# An antibody Fv against an ArsR family regulator, one swap at a time

Let's begin with the surface our antibody covers: an N-terminal loop and neighbouring helices, where aromatic and aliphatic side chains mix with polar ones. It belongs to an ArsR family transcriptional regulator from Thermoproteaceae.

Here is the target: MSKPSFPLHYVIYQYLKMKKESSIKDLMQALKAFGYENVDEGEVLRVLMRLELNGLVAVSTDRKYKYYIKLRQ

And here is our starting Fv: VH: EVQLVQSGAEVKKPGSSVKVSCKASGGSVRRMAISWVRQAPGQGLEWMGVIIPRLGLLNYAQKFQGRVTITADESTSTAYMELSSLRSEDTAVYYCARHTSDGDALPSWGQGTLVTVSS VL: NFMLTQPHSVSESPGKTVTISCTRSSGSIVANGVQWYQQRPGSAPTTVIYENSKRPSGVPDRFSGSIDSSSNSASLTISGLKTEDEADYYCQSVEIKLASTVFGGGTKLTVL

Predicted complex (target, then binder):
């Protein structure tokens, strides 16, 4: 089955607006619930970089989670 | 491959409403993001709004806020755009277009629906 | 709200190269991305560039897109111009925060 035909960045941003912060593992799991079962971490990271360039989130590295994301105000 | 087929041309009087349909085939409208874009004769493209049924997301361009209503009927895989309080300036070709998951591009467009508003 | 400004028209001879600019008035064009559409009279627009510089299948490699962060602008470049390239060209960008889309005013390309 093909992946959903709506922009991944809207899903990720709405998720983070609700959660305020997330590990990349938790985000990937949430995306599967929205029907992105075959999205890989590289795709998600590219979207996260785009959101960060827009000043909407902050992406950091963490030994426990590898990548951690916080919503910027 | 997703195809978008729109309802036929309409002639309307000022003050009335028009509802244009956009039937999606090759996939369910529930799993899509559908934008509506219009183009007045000799003019450029003007975005009106977007619906993403799976996310419950609905957003209108400020210019059309209060006059436009965008809906989707998942059972018929059809999106609708209704524009009320029509004026002669609303004469245009109205397009539906589908977004992609890979970006903000609109790779699939309906054939367009001409709406003529004349007294 | 932001605007995308394009030249109203450009012209060039067959075989030559033309560049169409698209300048974003506020917010980063790099961060929000740019798409380009070709529209022939009487037809719906078709995508020639997405995600700043990518070509859909079937679009010739003589179409290319680029982004300049310092001027907050994008460019569509068409090399080896053909008469069938004569069309209107629109840039498009988004405001992710608002889930909104904006088109540029359009550029009429004439191939003389």

Every structure and effect we discuss is computed, and none is measured. Numbering runs sequentially along each chain, with no antibody scheme. I call binder residues heavy or light; the others belong to the target. Each mutant is built on the current lead and compared with it.

## 1. Light position 31

We swap A to V at position 31, in CDR-L1. The alanine touches target L53, and its backbone hydrogen-bonds to R50 and N54.

Per the model, this probably impairs recognition, so alanine stays. The mutant has no reliable placement; perhaps a branched side chain crowds that close backbone approach.

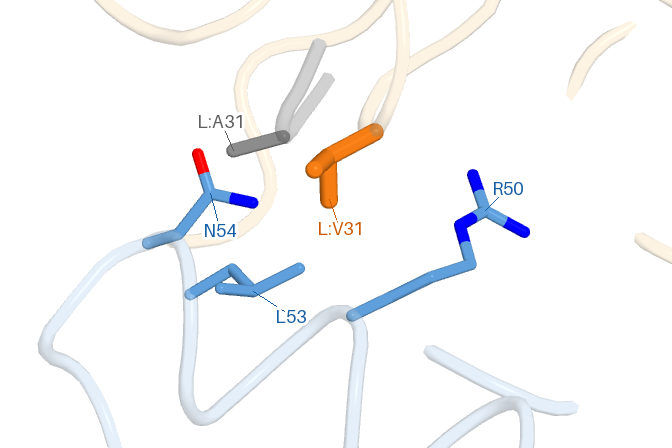
Light A to V at position 31, with the old side chain gray, the new one orange, and target R50, L53 and N54 blue. Here and below, any dashes link polar atoms that lie close in one sampled model; some don't hold up in repeat predictions, and the text doesn't count them.

## 2. Light position 96

Now take I to K at position 96, in CDR-L3. The isoleucine nestles among target H9, R50, L51 and L56.

With lysine in place, the binder is predicted to underperform the current lead, so we keep isoleucine. No trustworthy arrangement emerges. A positive charge plausibly sits badly beside two leucines and an arginine.

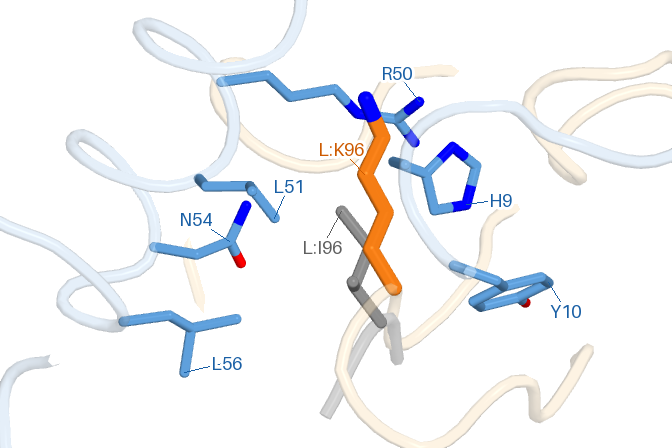
Light I to K at position 96, overlaid on the earlier pose, with target H9, R50, L51 and L56.

## 3. Light position 99

In the same loop, we swap A to H at position 99. The alanine rests against target Y10.

In silico, affinity is about on par with the current lead, which stays. Histidine also meets Y10, and heavy S101 gains contact with S5. The small, flat ring seems tolerated without adding much.

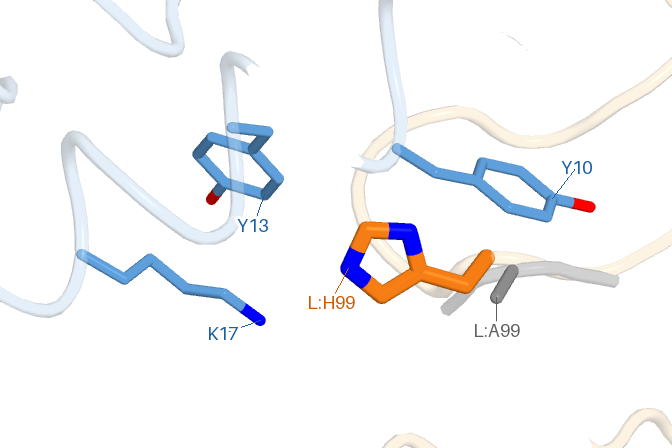
Light A to H at position 99, near target Y10, Y13 and K17.

## 4. Heavy position 100

Over in CDR-H3, we swap T to A at position 100. The threonine only grazes target S5, F6 and P7.

The prediction marks this mutant as affinity-enhancing, and it becomes the current lead. Alanine just brushes F6 and P7. Elsewhere, heavy R31 gains contact with S2, heavy L55 reaches Q14, and heavy R54 hydrogen-bonds to the F34 backbone, while heavy A33 eases off F6. A smaller residue may let neighbouring loops settle differently.

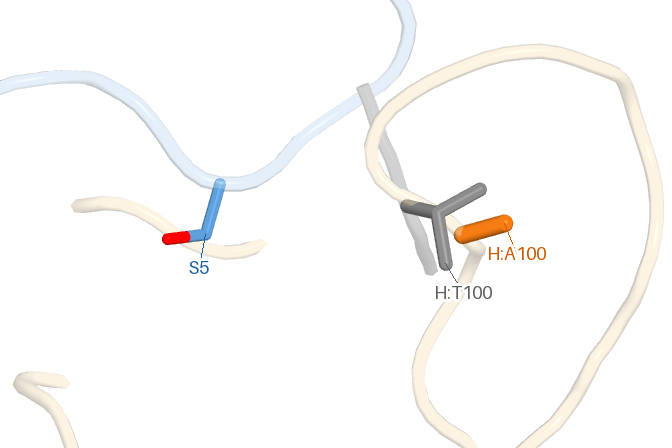
Heavy T to A at position 100, beside target S5.

## 5. Heavy position 33

Consider A to S at position 33, in CDR-H1. The alanine lies at the fringe of target S5, F6 and P7.

We expect this binder to bind far less avidly than the current lead, so alanine remains. Its placement is uncertain. The added hydroxyl may lack both room and a hydrogen-bond partner.

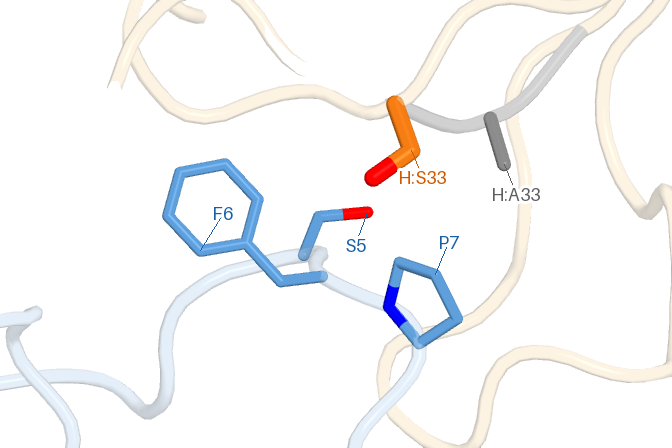
Heavy A to S at position 33, near target S5, F6 and P7.

## 6. Light position 97

Back in CDR-L3, we swap K to F at position 97. The lysine lies against target L56.

Per the model, recognition probably suffers badly, and we retain lysine. There is no dependable complex to inspect, but a rigid ring may not fit where a flexible chain does, and the lost charge could also matter.

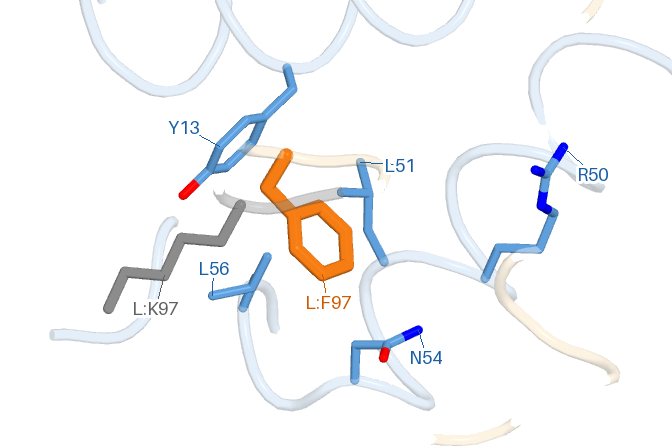
Light K to F at position 97, near target Y13, N54 and L56.

## 7. Heavy position 54

In CDR-H2, we swap R to M at position 54. The arginine contacts target M1, F6 and F34, and hydrogen-bonds to the F34 backbone.

With methionine in place, the modelled binder appears to outbind the current lead, and we carry it forward. Methionine touches P4, F6 and F34; the hydrogen bond goes, as does light I96's contact with Y10. An uncharged, flexible chain probably suits this nonpolar patch better.

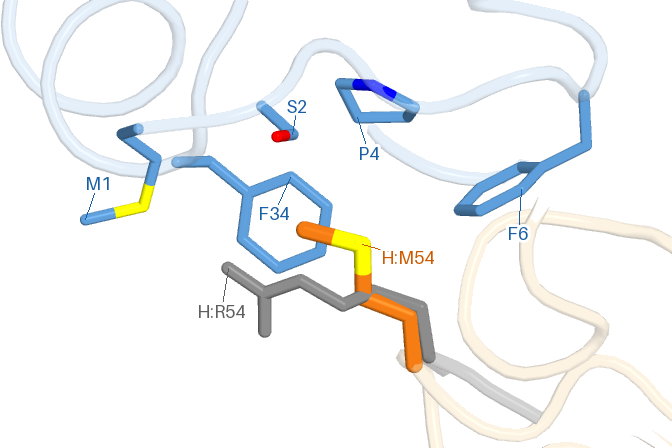
Heavy R to M at position 54, among target M1, P4, F6 and F34.

## 8. Heavy position 55

Next door, we swap L to Y at position 55. The leucine is surrounded by target F6, Y10, V11, Q14 and F34.

Computed affinity falls steeply relative to the current lead, so leucine stays. The mutant cannot be placed with confidence. I suspect the pocket is too snug for a long ring with a polar tip.

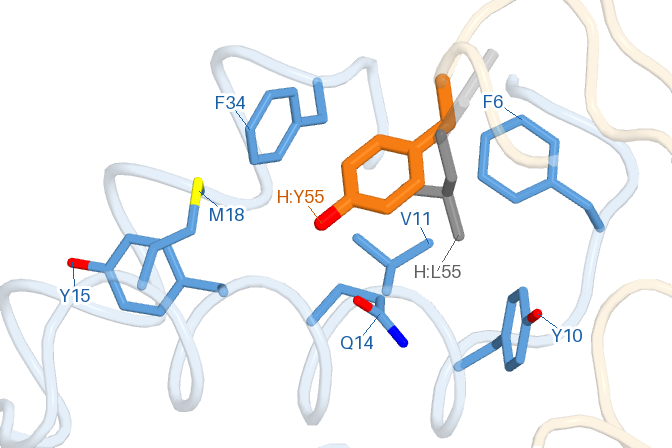
Heavy L to Y at position 55, among target F6, Y10, V11, Q14 and F34.

## 9. Light position 99

Here we swap A to W at position 99, where alanine meets target Y10.

This mutant is predicted to be strongly affinity-lowering, and we leave it behind. Tryptophan still touches Y10, and heavy H99 gains contact with P7, so the contacts don't explain the drop. The double ring may simply be too bulky.

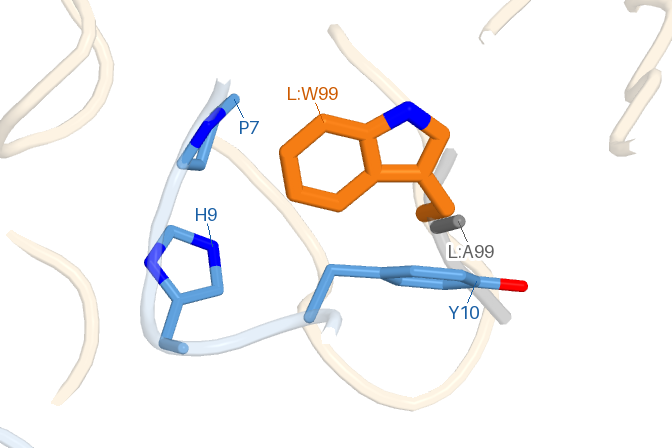
Light A to W at position 99, near target P7, H9 and Y10.

## 10. Heavy position 33

Now try A to V at position 33. In the current lead, this alanine only skims target S5 and F6.

By prediction, the mutant should bind much less avidly, so the lead holds. No convincing binding geometry appears. Since nonpolar valine suffers as serine does, size looks a likelier cause than polarity alone.

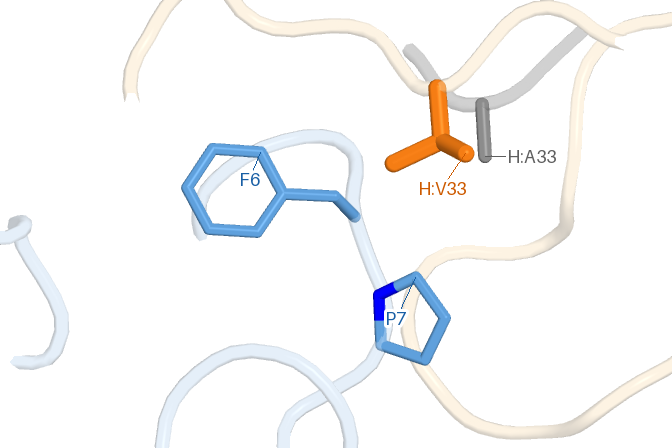
Heavy A to V at position 33, beside target F6 and P7.

## 11. Heavy position 33

We swap A to T at position 33, replacing that same alanine near target S5 and F6.

Per the model, this probably impairs recognition severely, and alanine stays. Threonine presses against F6 and P7, light A31 gains a backbone hydrogen bond to N54, and light I96 regains Y10. However, heavy R31 loses S2 and heavy M54 loses P4. Extra bulk may displace the target's N-terminal loop.

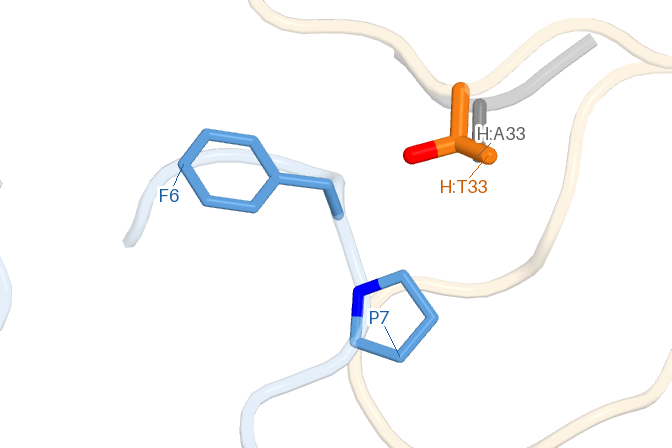
Heavy A to T at position 33, beside target F6 and P7.

## 12. Heavy position 99

In CDR-H3, we swap H to L at position 99. The histidine makes only glancing contact with target S5 and P7.

With leucine in place, the binder is predicted to outbind the current lead, and replaces it. Leucine sits against P7, and light I96 picks up Y10. An aliphatic side chain plausibly complements proline's nonpolar ring better.

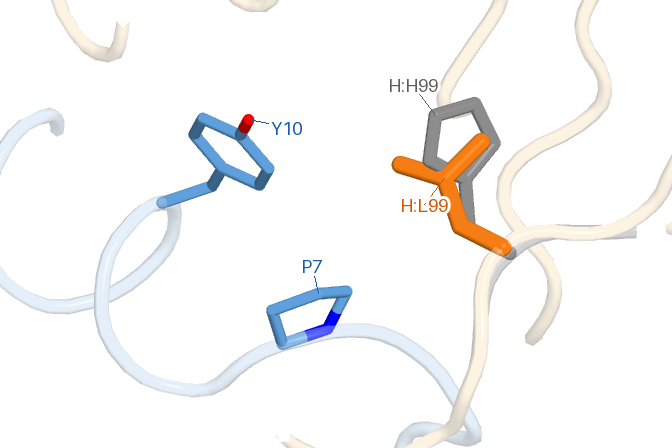
Heavy H to L at position 99, near target P7 and Y10.

## 13. Light position 99

On the light chain, we swap A to I at position 99, where alanine leans on target Y10.

In silico, affinity declines sharply against the current lead, so we keep alanine. Isoleucine retains Y10 and light A31 gains a backbone hydrogen bond to N54, but light I96 loses L51 and light K97 loses Y13. Branching near the backbone, which histidine lacks, may distort CDR-L3.

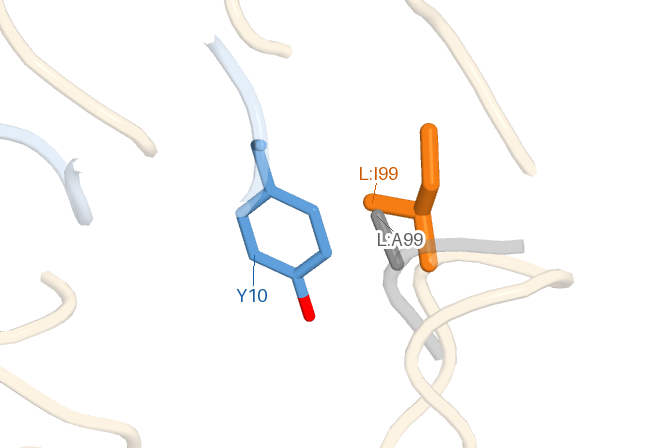
Light A to I at position 99, beside target Y10.

## 14. Light position 32

In CDR-L1, we swap N to T at position 32. The asparagine hydrogen-bonds to target N54 and, through its backbone, to R50.

The prediction classes this mutant as roughly affinity-preserving, and the current lead stands. Threonine keeps the R50 bond but drops N54, and light I96 loses L51. Light A31's backbone now bonds to N54, which may compensate.

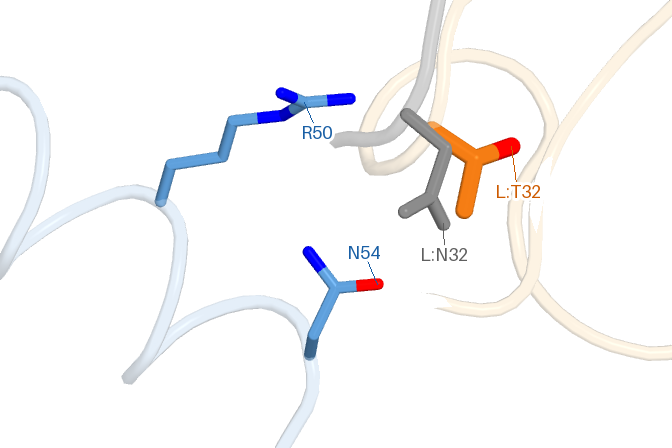
Light N to T at position 32, near target R50 and N54.

## 15. Heavy position 101

We swap S to I at position 101, in CDR-H3. The serine sits against target S5.

We expect this binder to bind far less avidly than the current lead, so serine stays. The binding mode is unresolved, though a bulky, branched residue might crowd the target's loop.

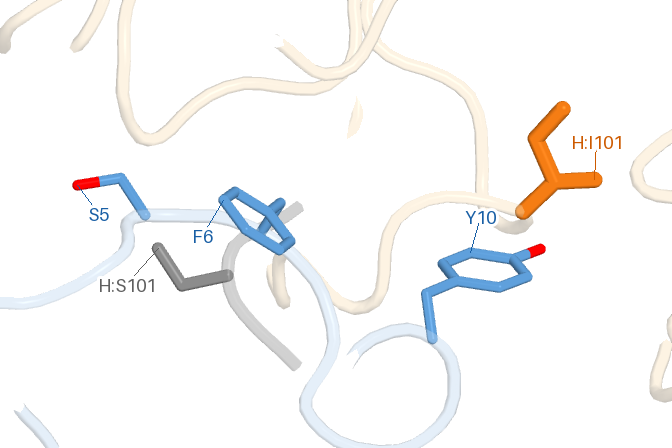
Heavy S to I at position 101, overlaid on the earlier pose, with target S5, F6 and Y10.

## What this target wants

Our best design carries three heavy-chain swaps: R to M at position 54, H to L at position 99, and T to A at position 100. It is predicted to bind far better than the start, with a confidently modelled interface.

Here is its sequence: VH: EVQLVQSGAEVKKPGSSVKVSCKASGGSVRRMAISWVRQAPGQGLEWMGVIIPMLGLLNYAQKFQGRVTITADESTSTAYMELSSLRSEDTAVYYCARLASDGDALPSWGQGTLVTVSS VL: NFMLTQPHSVSESPGKTVTISCTRSSGSIVANGVQWYQQRPGSAPTTVIYENSKRPSGVPDRFSGSIDSSSNSASLTISGLKTEDEADYYCQSVEIKLASTVFGGGTKLTVL

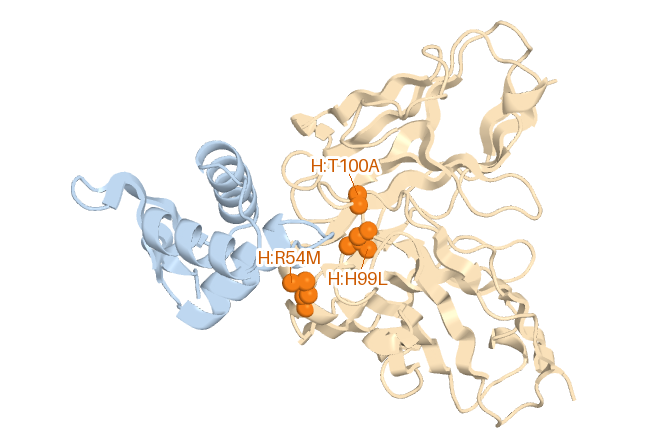
The whole final complex, with the target pale blue, the binder pale orange, and side chains that differ from the start as orange spheres.

The predictions favor nonpolar side chains around target P4, F6, P7, Y10 and F34, supplied by heavy I52, M54, L55 and L99. They favor small residues near the target's N-terminal loop: heavy A33, A100 and S101. Heavy R31 holds that loop through a backbone hydrogen bond to S5.

Across the rest of the site, heavy D104 offers a hydrogen bond to H9 and a salt bridge to R50. The model prefers hydrophobic light I96, flexible light K97, and small light A31 and A99, while tolerating histidine at light 99 and threonine at light 32.

What should you avoid? The predictions argue against enlarging heavy 33, putting positive charge at light 96, and placing large aromatics at heavy 55, light 97 or light 99. They also disfavor branched hydrophobic residues at light 31, light 99 and heavy 101. Added hydrophobicity seems to help only where the shape fits.